Design review: a minibinder for a nuclear transport factor 2 family protein from Flavobacteriales

Target sequence: MKHLFIFCFIAISWLARAQVESNSILYKTILSKDSLLFNIGFNTCDISQFEALLSEQFEFFHDKSGISDRKKFLSDLKNGLCKSPETYQSRRELITEKTQVFPLYENGELYGAIQYGEHRFYEKMEGKAEQFASTAKFTHVWIIENGKWKLRSGLSYDHQK

Starting binder, 63 residues: MSDSNLTPEEKEAREQMQEVKDDYLDNGIPSEEFYKRLEEVYKKNPSEYAEKLYDALKSIGIY

Here is the predicted structure of the unmutated complex.
Amino acid sequence: MKHLFIFCFIAISWLARAQVESNSILYKTILSKDSLLFNIGFNTCDISQFEALLSEQFEFFHDKSGISDRKKFLSDLKNGLCKSPETYQSRRELITEKTQVFPLYENGELYGAIQYGEHRFYEKMEGKAEQFASTAKFTHVWIIENGKWKLRSGLSYDHQK
Amino acid sequence: MSDSNLTPEEKEAREQMQEVKDDYLDNGIPSEEFYKRLEEVYKKNPSEYAEKLYDALKSIGIY
């Protein structure tokens, strides 16, 4: 009976390890898309990256501001956050060592991935040095749509200063 | 442009909007109250600068 319990416990532990290695093709692919979206898109206000990478059905869930669809999210980027970069800029920094990627399969075929992590936000207001603004947890759901990786859902939560 | 010619009124608006944003993130005031308080700060010391900052901070819910 002791050996049977140990075997079952080990088997359960194996099932709990679904994330991919940081050197895997999937992990590198998701981090590459994350970099296009944030290092280029968000951090330089290149809205075309969001237009290219956001799913038509994209939804964003914020722990304090609620839900934004694709249209509202892009409008808030264009007409709010990125309207006057000389006045206000936000910069997102991924905490890479906390990033986990989990594959999504249907009938043995990869259809997406979950990216879980933490990130920092910095802000620069005209007349001030850039300063730390907040940290947050995030969950991104990436889906393969017509052979292309698209962000279907973004959740940003547990914002702390 | 590291050198800005912000007036004392524009600097006050910046600092007060920063306080409203920090209160929103740290203390979880309702979104309607957050937007209303930002608007009140803008109207107290209106300027082109304050309007641009107000517009940027209203979009905080996308990150």
């Amino acid at each position: 009976m002791k050996h049977l319990f140990i075997f079952c416990f080990i088997a359960i532990s194996w099932l709990a390890r679904a994330q991919v290695e940081s050197n895997s093709i999937l992990y590198k692919t998701i981090l590459s898309k994350d970099s296009l979206l944030f290092n280029i898109g968000f951090n330089t206000c290149d809205i075309s990256q969001f237009e290219a990478l956001l799913s038509e059905q994209f939804e964003f869930f914020h722990d304090k501001s609620g839900i934004s669809d694709r249209k509202k999210f892009l409008s808030d980027l264009k007409n709010g956050l990125c309207k006057s970069p000389e006045t206000y800029q936000s910069r997102r920094e991924l905490i890479t060592e906390k990033t986990q990627v989990f594959p999504l399969y249907e009938n043995g075929e990869l259809y997406g991935a979950i990216q879980y992590g933490e990130h920092r936000f910095y802000e620069k207001m005209e007349g001030k040095a850039e300063q730390f603004a907040s940290t947050a947890k995030f969950t991104h759901v990436w889906i393969i749509e017509n052979g292309k990786w698209k962000l279907r859902s973004g959740l940003s939560y547990d914002h702390q200063k | 442009m590291s050198d800005s010619n912000l007036t004392p009124e524009e600097k006050e608006a910046r600092e007060q909007m920063q306080e409203v944003k920090d209160d929103y993130l740290d203390n979880g005031i309702p979104s309607e109250e957050f937007y209303k308080r930002l608007e009140e700060v803008y109207k107290k010391n209106p300027s082109e600068y304050a309007e641009k900052l107000y517009d940027a901070l209203k979009s905080i819910g996308i990150y």

The site has two main regions. The binder's first helix runs past target K64, S65, E123, M125, K128 and K161. Its third helix and C-terminal tail lie against target residues 83 to 88 and a hydrophobic patch that includes F42, F73, L77, L81 and F121. All structures and binding changes here are computational predictions, not experimental observations.

1. The first mutant is D55Y + Y63V. Binder D55 forms a salt bridge with target K83, while Y63 contacts target F42, L81, S90 and F121 and hydrogen-bonds to Y88 and H159. Predicted binding verdict: much worsened. The mutant cannot be placed reliably on the target. Losing the charge pair or putting a branched side chain at the terminus could each be responsible.

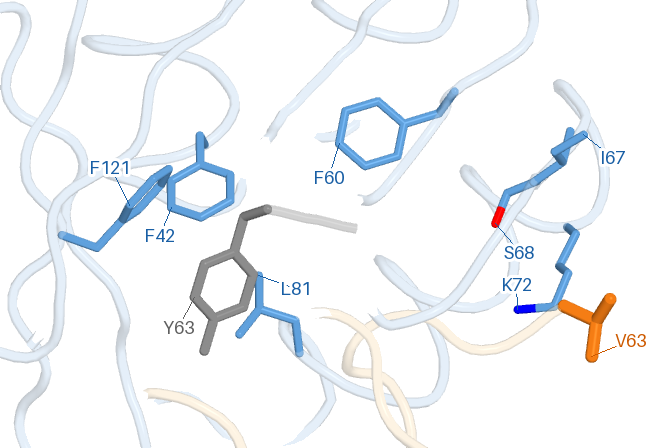
Y63V overlaid on the starting pose near target F42, L81 and F121, with the old side chain gray, the new one orange and target residues blue. Dashes in these pictures mark polar contacts in a single prediction; only those that persist from model to model count as bonds in the text.

2. Y63G removes that same tyrosine side chain from the hydrophobic patch. Modelled against the target, the mutant shows a gain in affinity. G63 keeps the backbone hydrogen bond to target H159 and adds one to S156, and binder Y49 reaches target E126. A flexible terminus may seat its backbone better, outweighing the lost ring contacts. This mutant becomes the current lead.

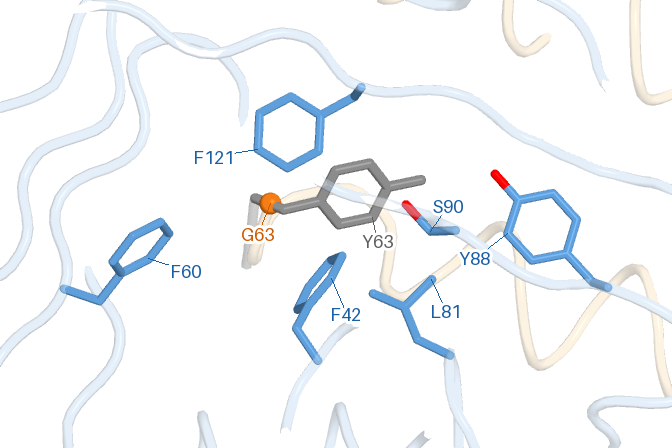
Y63G beside target F42, L81, Y88 and F121.

3. Y24I + G61S alters two binder residues that hydrogen-bond to target S65; Y24 also rests against target K64 and bonds to its backbone. With these changes, the binder is predicted to grip far worse, and no dependable pose emerges. Isoleucine lacks the tyrosine hydroxyl and serine restricts the tail's backbone, so either could be the cause.

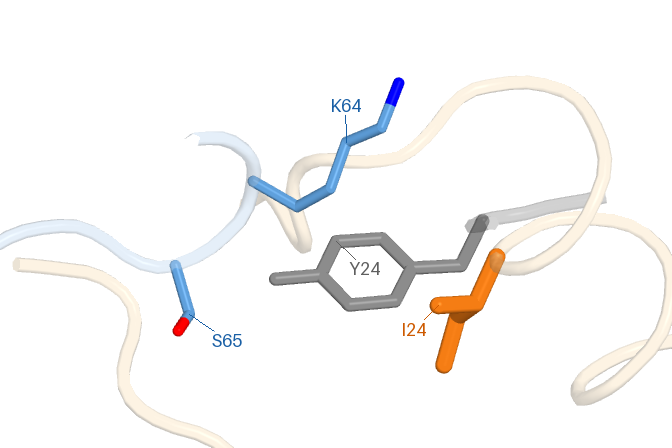
Y24I overlaid on the lead's pose, with target K64 and S65.

4. In E15D + D26W, the outgoing E15 pairs with target K128 and D26 touches target K161. Computed binding verdict: greatly improved. D15 has no lasting contact, but W26 spreads across target K64, S134, H159, Q160 and K161, and binder L25 now touches and hydrogen-bonds to K64. The broad indole, suited to lying against histidine and lysine side chains, is the likelier source, though this pair cannot prove it. Both changes enter the current lead.

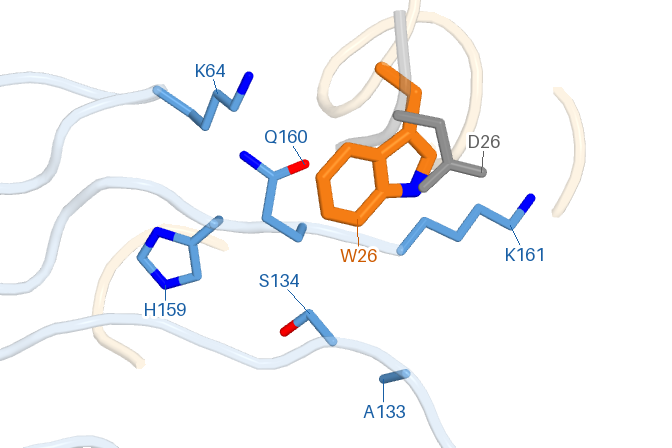
D26W with target K64, S134, H159, Q160 and K161.

5. Y24W + Y49F replaces the tyrosine against target S65 and the one against target T87 and E126. The prediction is essentially no change in affinity. W24 adds contact with target K64, and F49 keeps its partners. Both positions appear to tolerate another aromatic ring, and the lead stands.

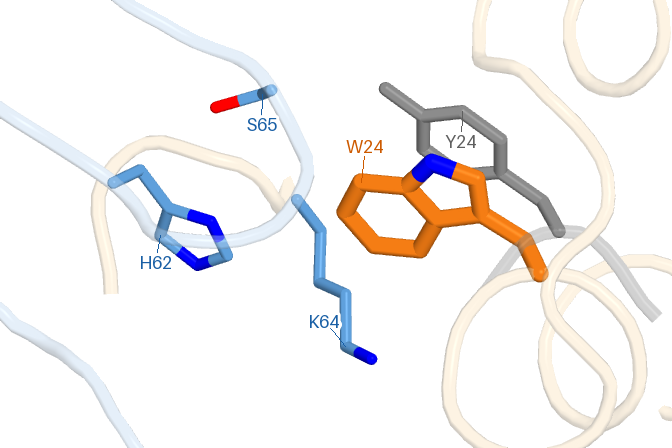
Y24W near target H62, K64 and S65.

6. G61H adds a side chain where the binder's backbone hydrogen-bonds to target S65. The binder is expected to grip worse. H61 touches S65 and bonds to target D76, but the backbone bond disappears. The tail may need a conformation that glycine adopts most easily.

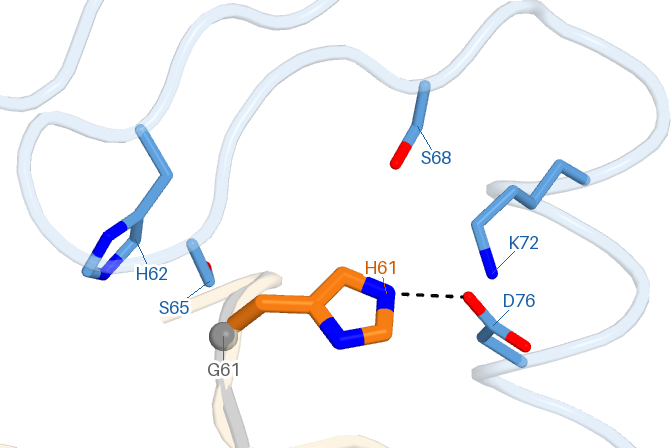
G61H among target H62, S65 and D76.

7. W26D + G63F replaces the tryptophan spanning target K64, S134 and H159 to K161, and the glycine bonded to target S156 and H159. Predicted binding verdict: sharply worsened. D26 reaches only K161. F63 settles among target F38, F42, F50, F73 and F121 but gives up the S156 bond. Filling that aromatic pocket apparently cannot offset what the pair loses.

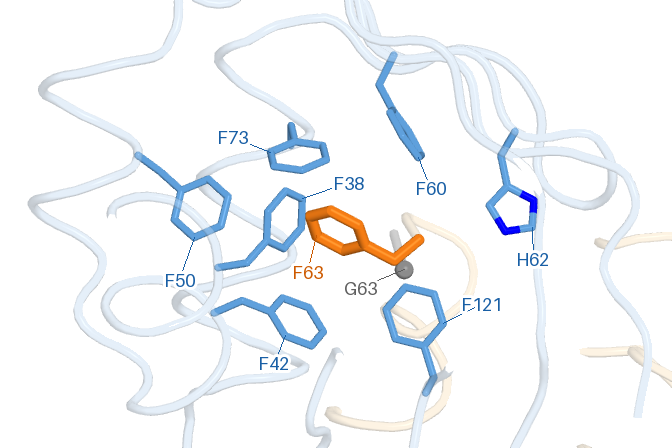
G63F among target F38, F42, F50, F73 and F121.

8. G61Y again replaces the glycine whose backbone bonds to target S65. Modelled against the target, it gives a loss in affinity. Y61 lies against target H62 and S65, and its backbone bond shifts to H62, while binder Y24 leaves S65. As with histidine, new ring contacts seem a poor trade for the glycine's geometry.

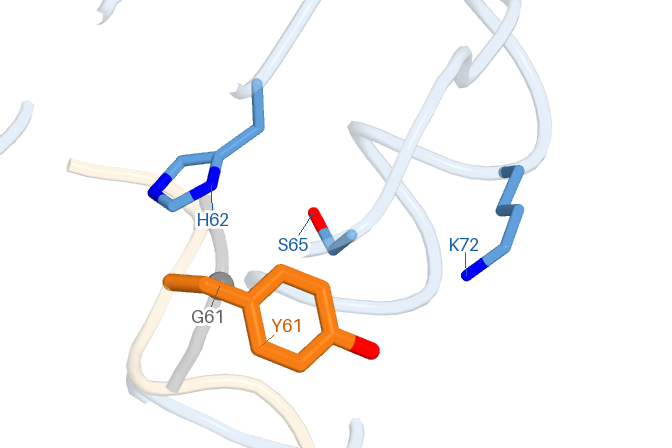
G61Y near target H62, S65 and K72.

9. W26S + G63H removes the indole from the target surface around H159 and replaces the glycine bonded to target S156 and H159. The mutant is predicted to grip worse. S26 only grazes H159 to K161. H63 touches target F121 and bonds to S90 and S156, but no longer to H159. Serine is probably too small for its site, though the histidine may share the cost.

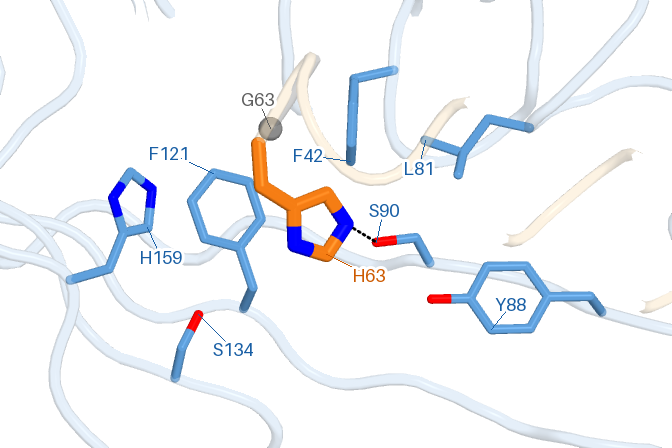
G63H with target S90, F121 and H159.

10. D22N + W26D changes binder D22, which has no persistent target contact in the lead, along with the tryptophan covering target K64, S134 and H159 to K161. Computed binding verdict: worsened. N22 merely brushes K161, which is also D26's only partner. Binder D15 and Q18 gain polar contacts, but these seem not to replace the ring.

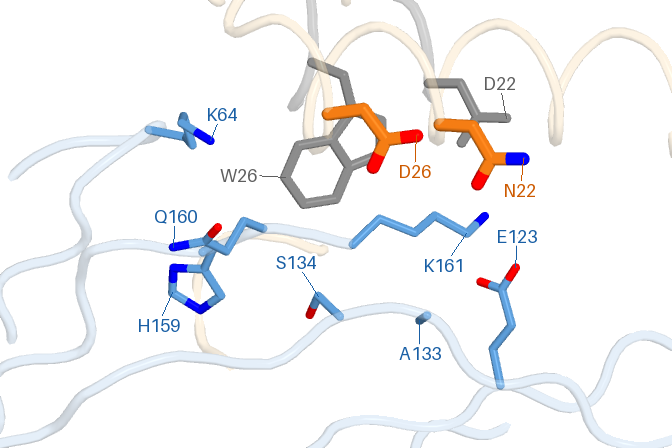
D22N + W26D with target K64, E123, H159 and K161.

11. W26F puts a smaller aromatic ring on that same target surface. The model predicts about the same affinity. F26 holds target S134, H159, Q160 and K161, although it and binder L25 both lose K64. A flat hydrophobic face over H159 and its neighbors may be the main requirement. The lead keeps W26.

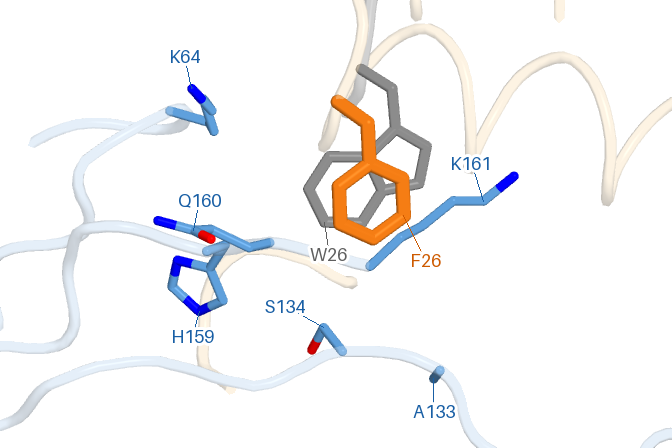
W26F with target K64, S134, H159, Q160 and K161.

12. In L25I + A56L, L25 touches and hydrogen-bonds to target K64, and A56 sits against target Y88. The binder is expected to grip much worse. I25 preserves its contacts. L56 reaches target G80 and L81 as well, but binder D55 loses its salt bridge to target K83 and binder K52 leaves target T87. The added bulk may displace the third helix, although A56L is not tested alone.

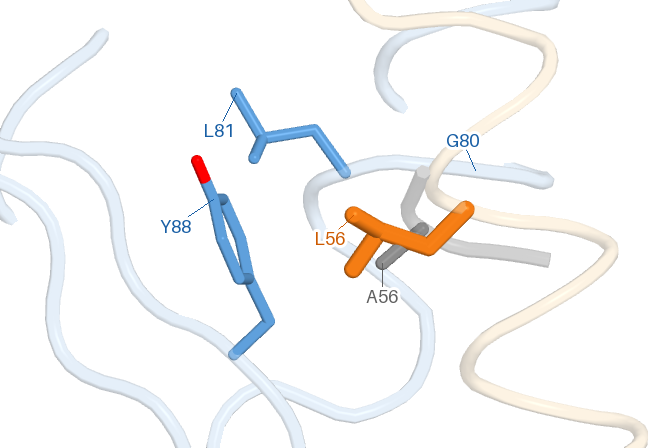
A56L against target G80, L81 and Y88.

13. Y49F + I62L changes the ring against target T87 and E126 and the tail residue against target F73, D76, L77 and L81. Predicted binding verdict: improved. Both new residues keep the same partners, and binder L6 gains target E126, so the contacts explain little. Leucine may fit the hydrophobic patch better, since Y49F brought no gain alongside Y24W, but neither change is isolated. Both join the current lead.

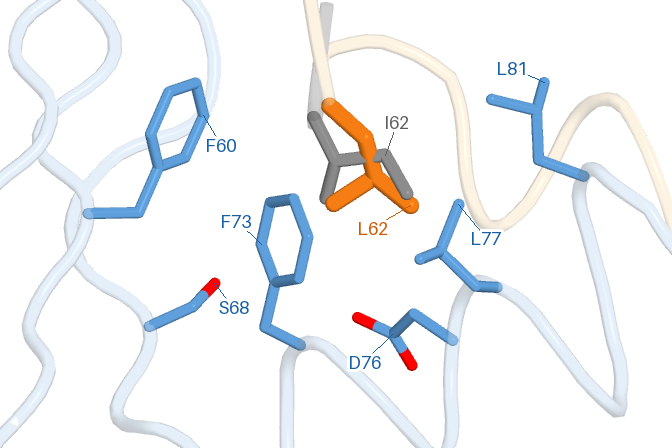
I62L among target F73, D76, L77 and L81.

14. S59A + I60V trims S59, which lies against target D76, G80 and L81, and I60, which touches target Y88. The computed result is no real change in affinity. A59 keeps the same neighbors, while V60 only skims L81 and Y88. The serine hydroxyl appears dispensable, and the lead is retained.

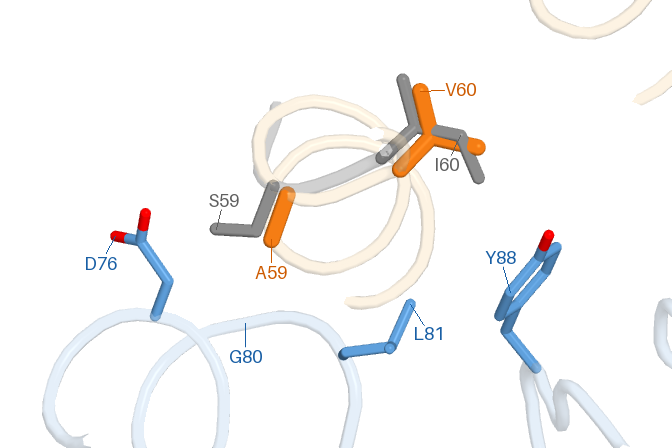
S59A + I60V with target D76, G80, L81 and Y88.

15. In R14Q + L53P, R14 lies along target M125 and K128 and bonds to the E126 backbone, while L53 contacts target T87 and Y88. The binder is predicted to grip far worse, and its position on the target becomes uncertain. Proline probably disrupts the third helix, and glutamine lacks arginine's reach and charge; their shares cannot be separated.

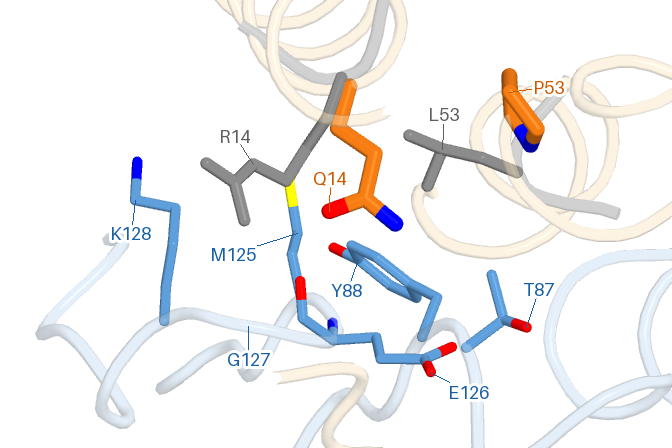
R14Q + L53P overlaid on the lead's pose, with target T87, Y88, M125, E126 and K128.

16. K21N + G61Y replaces a lysine paired with target E123 and the glycine bonded to target S65. Modelled binding verdict: greatly worsened. N21 hardly reaches E123, and Y61 now lies against target F60 without the S65 bond. G61Y alone cost less in the previous lead, which suggests that the lost salt bridge adds to the penalty.

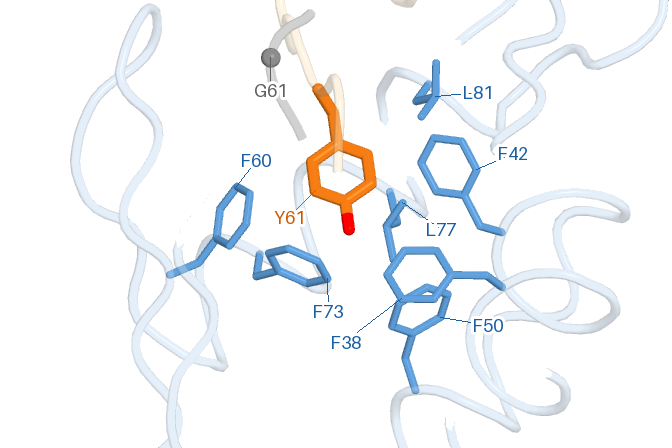
G61Y among target F42, F60, F73 and L81.

17. Y24L + L53F exchanges the ring against target S65 for leucine, and the leucine against target T87 and Y88 for a ring. The prediction is a large loss in affinity, with no trustworthy pose. Both mutants with an aliphatic residue at 24 fare this way, but each carries a second change, and here F53 could crowd Y88.

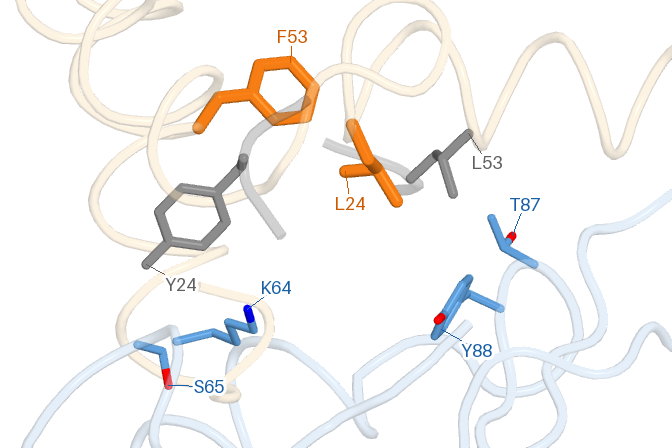
Y24L + L53F overlaid on the lead's pose, with target K64, S65, T87 and Y88.

18. W26D, on its own, removes the indole from target K64, S134, H159, Q160 and K161. The binder is expected to grip much worse. D26 makes only glancing contact with K161, and binder Y24 leaves target S65. This isolates the value of W26 and supports it as the main source of the gain from E15D + D26W.

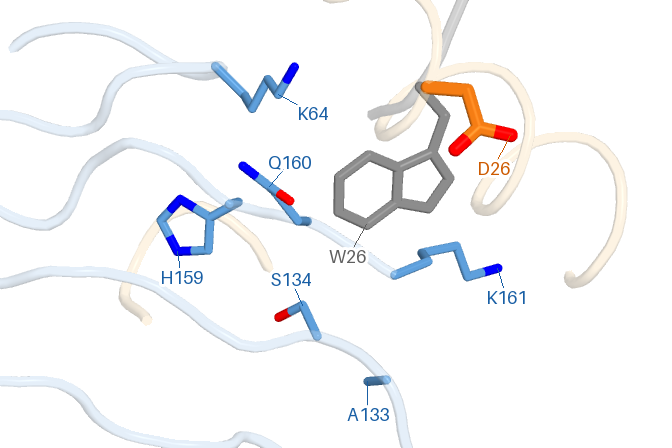
W26D with target K64, S134, H159 and K161.

19. W26D + G63F returns in the current lead, replacing the same tryptophan and the glycine bonded to target S156 and H159. Predicted binding verdict: again far worse. Binder D22 and D26 both form salt bridges with target K161, and F63 touches target F42 and F121, with backbone bonds to H62 and H159. The missing indole could account for the loss, and F63 offers no evident rescue.

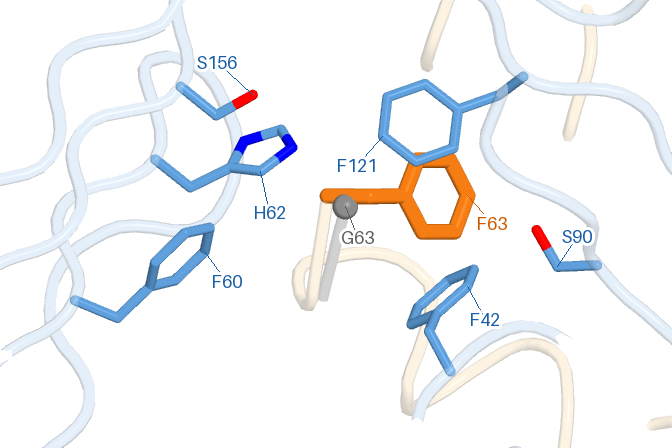
G63F with target F42, H62, F121 and S156.

The best design is mutant 13, which carries E15D + D26W + Y49F + I62L + Y63G. It is predicted to bind far better than the starting binder, and its interface is modelled with confidence.

Final sequence: MSDSNLTPEEKEARDQMQEVKDDYLWNGIPSEEFYKRLEEVYKKNPSEFAEKLYDALKSIGLG

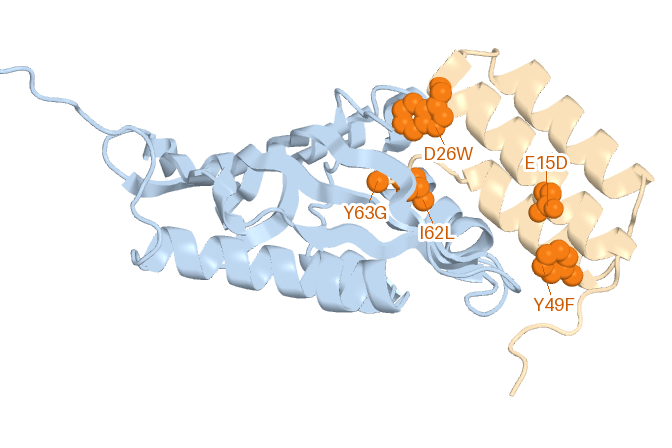
The final complex, with the target pale blue, the binder pale orange and side chains that differ from the start as orange spheres.

The predictions favor, most clearly, an aromatic residue at binder position 26, tryptophan or phenylalanine, covering target S134 and H159 to K161. In the tail they favor glycine at 61 and 63, with backbone bonds to target S65, S156 and H159. Between the glycines belongs an aliphatic residue, possibly best as leucine, against target F73, L77 and L81.

The evidence elsewhere comes from paired changes and is less certain. It favors keeping aromatic rings at binder positions 24 and 49, leucine at 53 and alanine at 56 against target Y88, and a small residue at 59. It also supports retaining binder R14 along target M125 to K128, K21 opposite target E123, and D55 opposite target K83.

The changes to avoid are small polar or acidic residues at 26, rings at 61 and, more tentatively, rings at 63 and bulk or proline where the third helix meets target Y88. Extra side-chain contact in the tail repeatedly fails to raise predicted affinity, so its backbone hydrogen bonds appear more worth preserving.